# Shaping a minibinder for a SnoaL-like domain

This site on a SnoaL-like domain-containing protein mixes nonpolar side chains with charged groups and exposed backbone. A binder has to cover the greasy surfaces without stranding polar atoms that would otherwise bond with water. All structures and outcomes here are computed, and none comes from an experiment.

Target sequence: MTMTGLDAWYGYMKSHDLGALRELLHPDAVFESPVVHTPQRGRDITFKYLASAEKVLGGPGFKYVGEWRNATGAVLEFENEIDGIKLNGVDIITFDDSGLITHFKVMVRPLKAINLLHRLMGEQLAAMSKPS

Starting binder, a helical design of 74 residues: HRRKLTRKERRAKLMEKSRALIKNEMKEQGKKGSKKELAAEIEEEAKQIVDFIMEGSEDDPLDRYIAIMEERLQ

The predicted pose of the binder on its target:
Amino acid sequence: MTMTGLDAWYGYMKSHDLGALRELLHPDAVFESPVVHTPQRGRDITFKYLASAEKVLGGPGFKYVGEWRNATGAVLEFENEIDGIKLNGVDIITFDDSGLITHFKVMVRPLKAINLLHRLMGEQLAAMSKPS
Amino acid sequence: HRRKLTRKERRAKLMEKSRALIKNEMKEQGKKGSKKELAAEIEEEAKQIVDFIMEGSEDDPLDRYIAIMEERLQ
């Protein structure tokens, strides 16, 4: 349910445990980036995006600043600053009845932040790190 | 000195390197499936990654991504 899945998501965000991240994802999880329109389908690709985002966004400047939820999901607003560029965005997360993430959509502002994230995410995805 | 790659040639290199990296990852993780199923998964995941990194990217970033992937494959 949303409450169980969201607690687990915050637990991952606190622990930075990639094993926990993988366990949160439904096998058919879908990721939607702020860069390409086409949804990225599957747990493995979703995990790669979220693990890469952890490396790009997960520094001490990251903070959630808002939360809205309903029975099936949540919108989590975040802020960060990377390389002198301030960014503001939302994670729109949908959970199944077991609390697994079925959909994870990210929207970001401003344009400079989207371009920065695109480049940094591209570098992380190209590196294709093993589970760390 | 060297002829610059076209965008099509850069995509082909990115796809080749991505397939190889994903294949190595699946082997290390012990992923199970028929040869056909695993090849289809490799191809789809590679396409998704390459489409993301190429979206609106100029040539220099793409050449950097190719270099990163080549280094990981060594």

Each candidate mutates the current lead, the best binder so far, and is compared with it.

## 1. Y65K and R72V

In binder helix 3, Y65 lies against target G122, E123 and A126, while R72 hydrogen-bonds to the backbone of target A127. Is it true that Y65K with R72V would impair recognition?

True: predicted recognition is severely impaired, and the starting design stays. No reliable bound arrangement emerges, so the contacts cannot show which mutation is responsible.

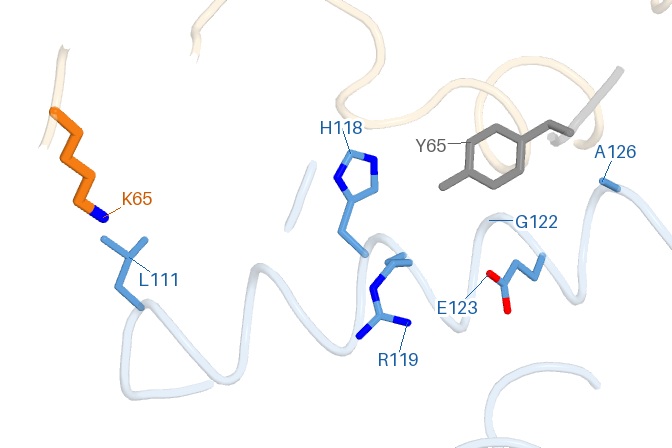
Y65K overlaid on the earlier pose near target G122, E123 and A126, with the old side chain gray, the new one orange and target residues blue. The close-ups each come from a single predicted structure, whose polar contacts are dashed; the text counts only contacts that most of the models share.

## 2. E55D and Y65W

Binder loop residue E55 touches target V35 and V36, and binder Y65 covers the helix around target G122. What consequence do E55D and Y65W have for binding?

Predicted binding becomes far weaker, and both are dropped. The candidate has no dependable placement, leaving it unclear whether the shorter acid, the larger ring or both are at fault.

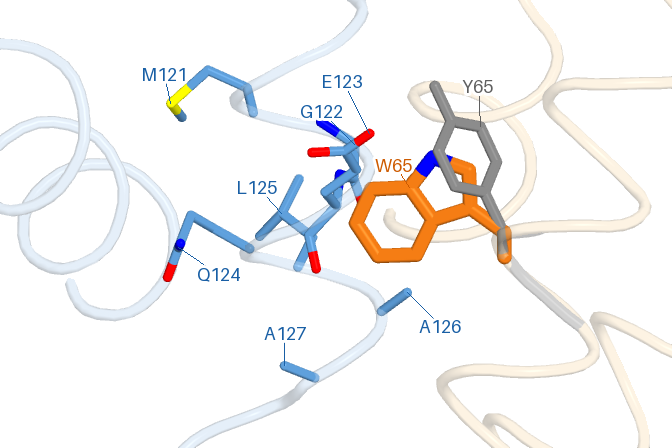
Y65W overlaid on the earlier pose beside target G122, E123 and A126.

## 3. P61Q and R72N

In binder helix 3, P61 has no consistent partner, and R72 bonds to the backbone of target A127. With P61Q and R72N, is binding tightened or loosened?

Tightened, by the look of the prediction, and this candidate becomes the current lead. Binder Q61 meets target R119, while N72 touches target A127 and hydrogen-bonds to K130, which loses its salt bridge to binder E28. New contacts at both ends of the helix may explain the gain, though neither mutation is isolated.

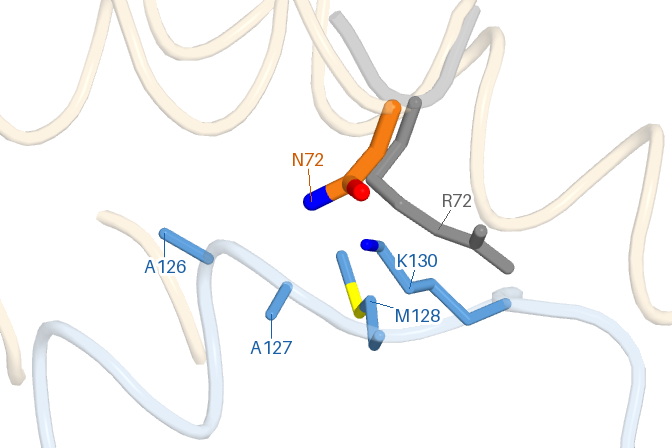
R72N beside target A127, M128 and K130.

## 4. L21Y

L21, in binder helix 1, rests against target M128 and S129. After L21Y, how well does the design bind?

Much less well, the prediction suggests, so leucine stays. Tyrosine keeps the contact with target S129 but loses M128. Its rigid, polar-tipped ring may fit beside methionine less well than leucine does.

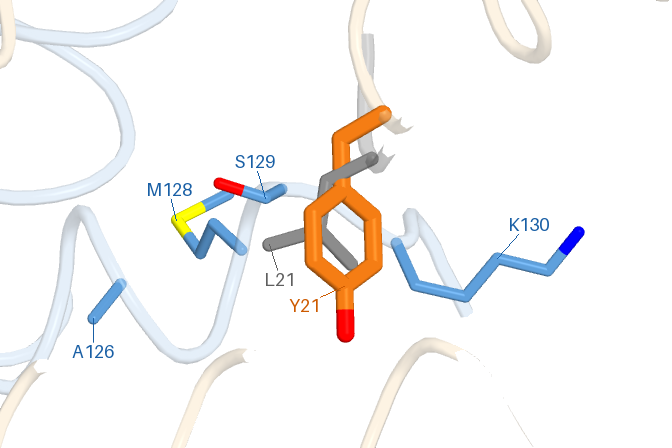
L21Y near target M128 and S129.

## 5. Y65F and N72R

Binder Y65 touches target G122, E123 and A126, and N72 hydrogen-bonds to target K130. Do Y65F and N72R render the binder less effective?

Yes, it is predicted to be less effective, and neither is kept. Phenylalanine retains the ring's partners, but arginine trades target K130 for a bond to the A127 backbone, and binder I53 loses target G122. The trade is a plausible cost, though the missing hydroxyl could contribute.

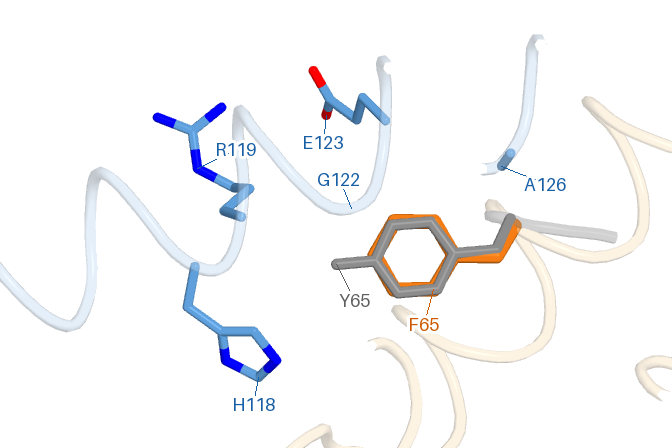
Y65F against target G122, E123 and A126.

## 6. I68V

I68, in binder helix 3, spans target E123, A126 and A127. If we introduce I68V, should we expect improvement?

No, expect a decline, so isoleucine remains. Valine still meets the alanines but no longer reaches target E123. The extra carbon of isoleucine probably helps fill the space between the helices.

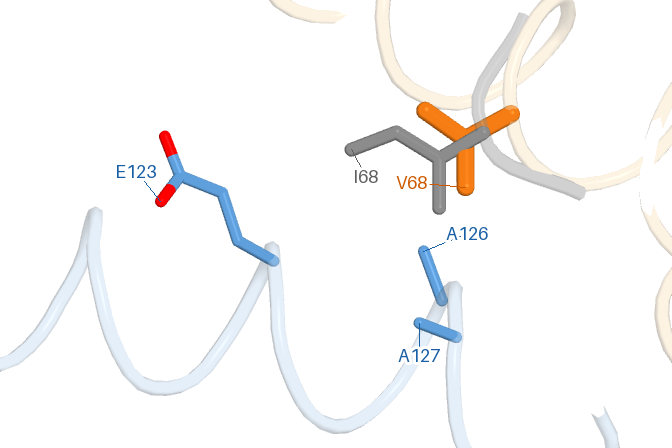
I68V facing target E123, A126 and A127.

## 7. E45K and F52Q

In binder helix 2, E45 forms a salt bridge with target K48 but sits near the like-charged target D44. Binder F52 nestles among target S33, V35, V36, Y49, H118, M121 and L125. Is it true that E45K with F52Q would impair recognition?

True: modelled recognition falls sharply, and the pair is discarded. The lysine bridges to target D44, but the original bridge disappears, as does binder K31's bridge to D44. The glutamine touches only target V36, Q40 and Y49, hydrogen-bonding to the last. Removing a ring from this largely nonpolar pocket is probably costly, although the charge reversal may share the blame.

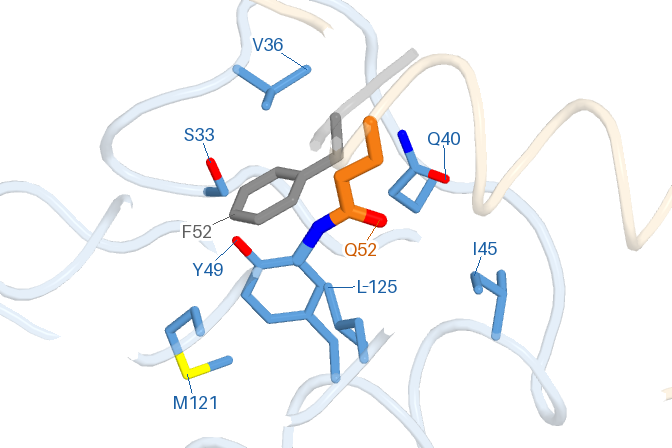
F52Q with target V36, Q40, Y49 and M121.

## 8. I49Y and E55W

I49, in binder helix 2, touches target I45, K48 and M128. Binder E55 meets target V36 and bonds through its backbone to target H118. What do I49Y and E55W do to binding?

Computed binding becomes much weaker, leaving the current lead in place. Two bulky aromatics might crowd the interface, but there is no trustworthy bound structure to confirm this.

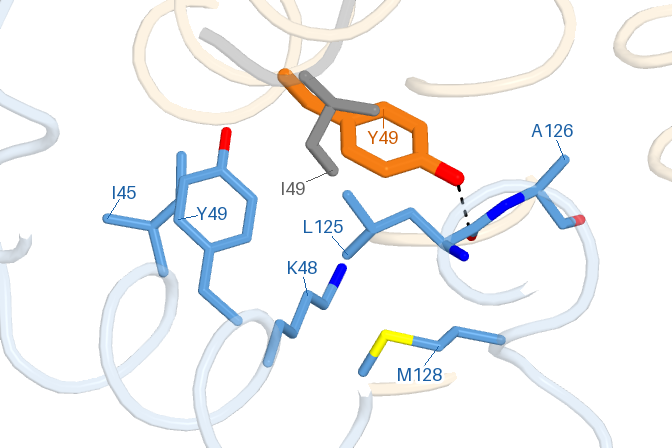
Binder I49Y near target I45, K48 and M128.

## 9. Q61V and N72Q

Binder Q61 touches target R119, while N72 contacts target A127 and hydrogen-bonds to K130. With Q61V and N72Q, is binding tightened or loosened?

Seemingly neither, according to the prediction, and the current lead stands. Valine finds no regular partner, glutamine keeps only target A127, and binder E28 picks up target P131. The lost contacts appear dispensable or compensated at this stage.

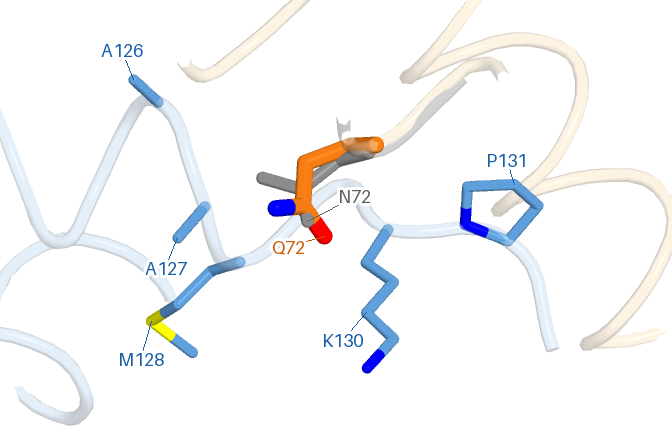
N72Q near target A127, K130 and P131.

## 10. Q61E and Y65F

Binder Q61 lies against target R119, and Y65 against target G122, E123 and A126. After Q61E and Y65F, how well does the design bind?

It is expected to bind about as well as before, and neither mutation is adopted. Glutamate forms no lasting contact, despite the positive charge of target R119. Phenylalanine keeps target G122 and E123, suggesting that the hydroxyl is optional and that N72R is the likelier liability in candidate 5.

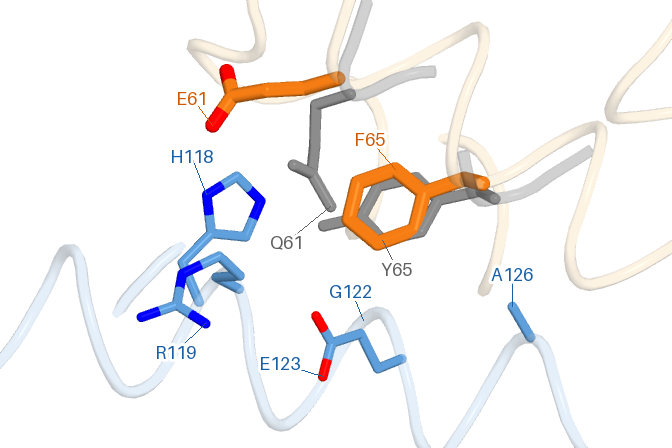
Y65F and Q61E beside target R119, G122 and E123.

## 11. Q48K

Q48, in binder helix 2, touches target Q40 and I45 and hydrogen-bonds to the backbone of target R41. Does Q48K make the binder less effective?

Yes, predicted binding weakens, so glutamine stays. Lysine keeps the same partners, so the contacts do not explain the decline. One possibility is that a positive charge is unwelcome near target R41.

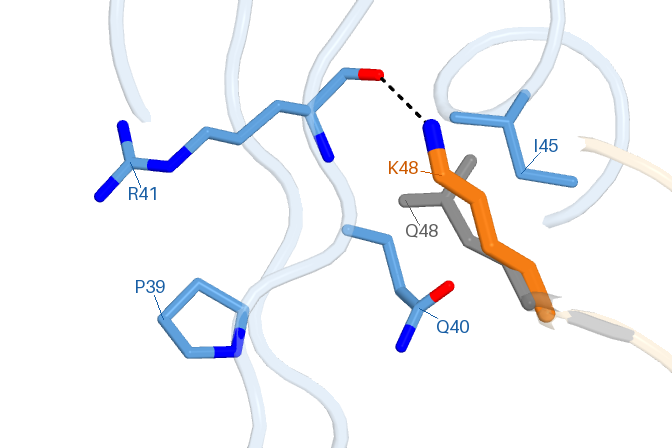
Binder Q48K beside target Q40, R41 and I45.

## 12. N24R and Q29E

In binder helix 1, N24 has no persistent contact, and Q29 only grazes target R22. Should we expect N24R and Q29E to improve the binder?

Yes, improvement is expected, and both enter the current lead. Arginine hydrogen-bonds to the backbone of target S129 and leans on P131, while binder N72 gains a bond to the backbone of target M128. Glutamate still only brushes target R22. Arginine's reach may secure the target's terminal loop, though charge attraction from the glutamate could also help.

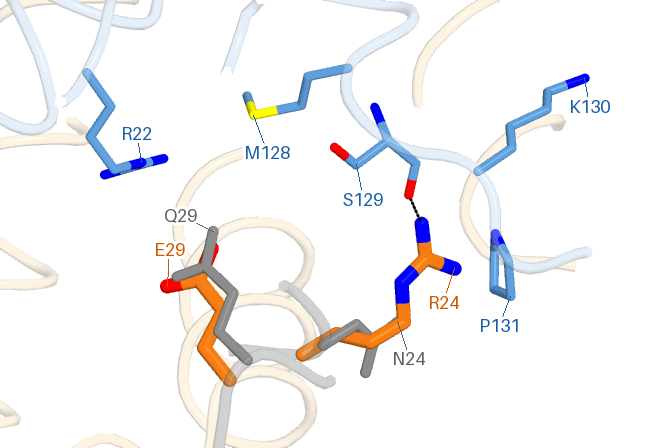
N24R and Q29E with target R22, S129 and P131.

## 13. M69W and N72K

In binder helix 3, M69 touches target A126, and N72 now bonds to the backbone of target A126 and M128. Is it true that M69W with N72K would impair recognition?

True, and the predicted loss is large, so neither is carried forward. No convincing complex emerges. Crowding by tryptophan and loss of the asparagine's hydrogen bonds are both possible causes.

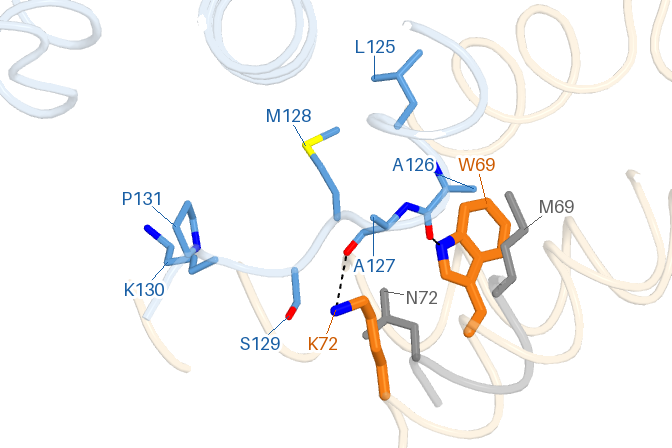
N72K and M69W near target A126, A127 and M128.

## 14. F52M

Binder F52 occupies the pocket between the target's S33, V35 and V36 loop and its helical Y49, H118, M121 and L125. What consequence does F52M have for binding?

Binding becomes weaker in the model, and phenylalanine is retained. Methionine contacts only target V36, Q40 and Y49, and new bonds from binder S57 to target H118 and binder Q61 to target E123 do not make up the difference. Nonpolar character alone seems insufficient, as the pocket appears to suit a broad, flat ring.

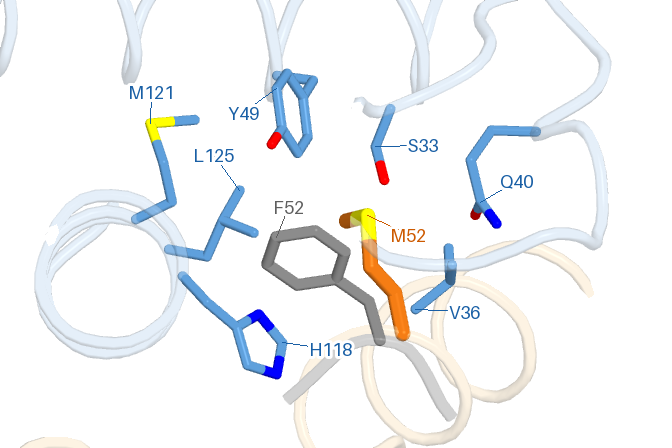
F52M among target V36, Y49, H118 and M121.

## 15. I53M

I53, in binder helix 2, touches target G122. With I53M, is binding tightened or loosened?

Tightened, going by the prediction, and I53M joins the current lead. Methionine reaches target L125 and A126 as well as G122, and binder Q61 gains a hydrogen bond to target E123. A longer, unbranched chain can probably lie across the space left open by glycine and reach the nonpolar residues beyond.

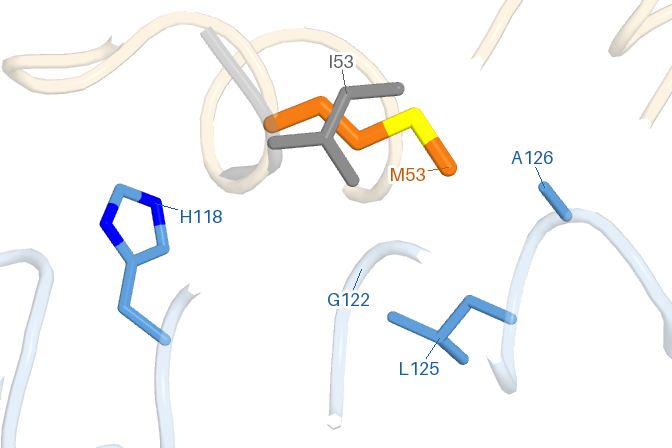
I53M against target G122, L125 and A126.

## 16. I49V and N72K

Binder I49 rests on target I45, while N72 bonds to the backbone of target A126, A127 and M128 and touches K130. After I49V and N72K, how well does the design bind?

Far less well, by prediction, so both are set aside. Valine only skims target I45 and its surroundings, lysine merely touches target A127, and binder E25 and E29 lose their links to target S129 and R22, respectively. Looser packing and lost backbone bonds may both contribute, since lysine, unlike an amide, cannot both donate and accept hydrogen bonds.

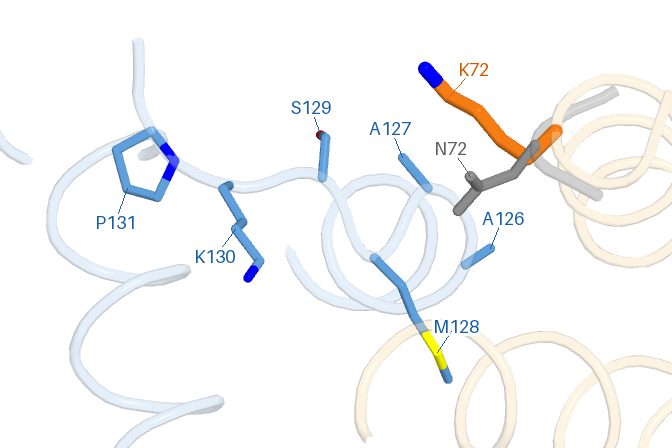
N72K beside target A126, A127, M128 and K130.

## 17. Q61I and N72Q

Binder Q61 touches target R119 and hydrogen-bonds to target E123, while N72 holds the target backbone from A126 to M128. Do Q61I and N72Q render the binder less effective?

Yes, computed binding declines, and the current lead is unchanged. Isoleucine keeps target R119 and glutamine keeps target A127, but the hydrogen bonds at both positions vanish. The similar candidate 9 may be neutral because its lead has not yet formed these particular bonds.

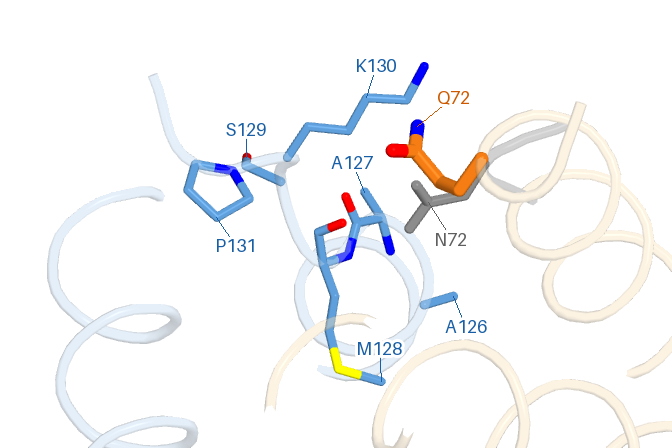
N72Q beside target A126, A127 and M128.

## 18. I49Q

Binder I49 makes a nonpolar contact with target I45. If we introduce I49Q, should we expect a better binder?

No, a decline is expected, and isoleucine stays. Glutamine makes only glancing contact with target I45, K48, Y49 and L125. Its amide probably gives up water without finding a hydrogen-bonding partner in return.

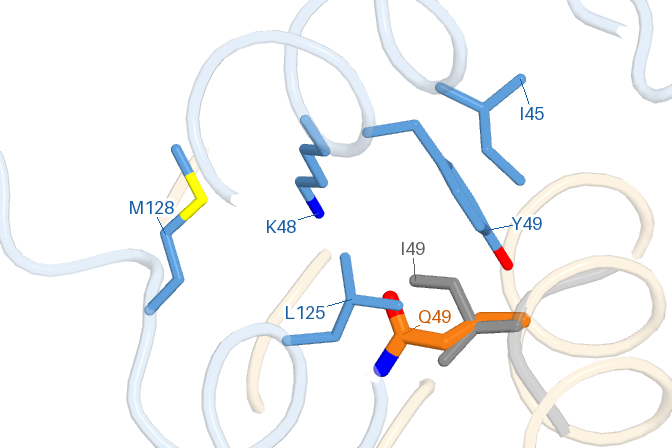
Binder I49Q near target I45, K48, Y49 and L125.

## The resulting design

The best design overall is candidate 15, which carries N24R, Q29E, I53M, P61Q and R72N. It is predicted to bind far better than the starting design, with a confidently modelled interface.

Final sequence: HRRKLTRKERRAKLMEKSRALIKREMKEEGKKGSKKELAAEIEEEAKQIVDFMMEGSEDDQLDRYIAIMEENLQ

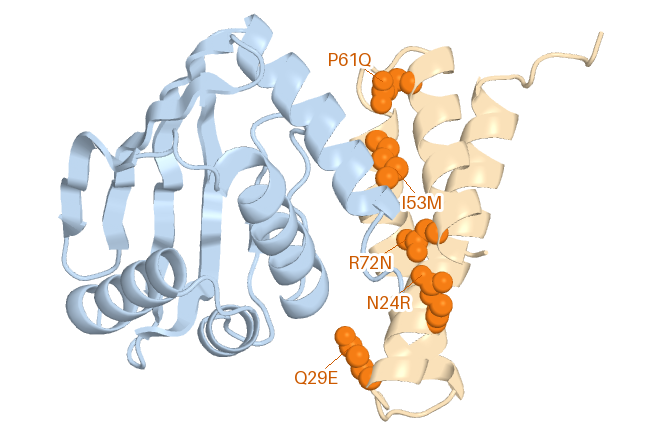
The whole final complex, with the target pale blue, the binder pale orange and side chains that differ from the start as orange spheres.

## What this target wants from a binder

The predictions favor a closely fitted nonpolar center. Binder F52 fills the pocket around target Y49, H118 and M121, and flexible M53 extends across target G122, L125 and A126. Isoleucine suits binder positions 49 and 68, and leucine suits 21. At binder position 65, tyrosine or apparently phenylalanine can cover target G122 and E123.

Around that center, they favor polar side chains that reach the target's backbone: binder Q48 to target R41, N72 to target A126 through M128, and R24 to target S129. Binder Q61 also bonds to target E123, and E29 pairs with target R22. The evidence for positions 24, 29, 61, 65 and 72 comes only from paired mutations.

The predictions argue against tyrosine at binder position 21, lysine at 48, glutamine at 49, methionine at 52 and valine at 68. Less directly, because these changes occur only in pairs, they also disfavor bulkier aromatics at 49, 55, 65 and 69, glutamine at 52, lysine at 45 or 65, and a long, positively charged side chain at 72.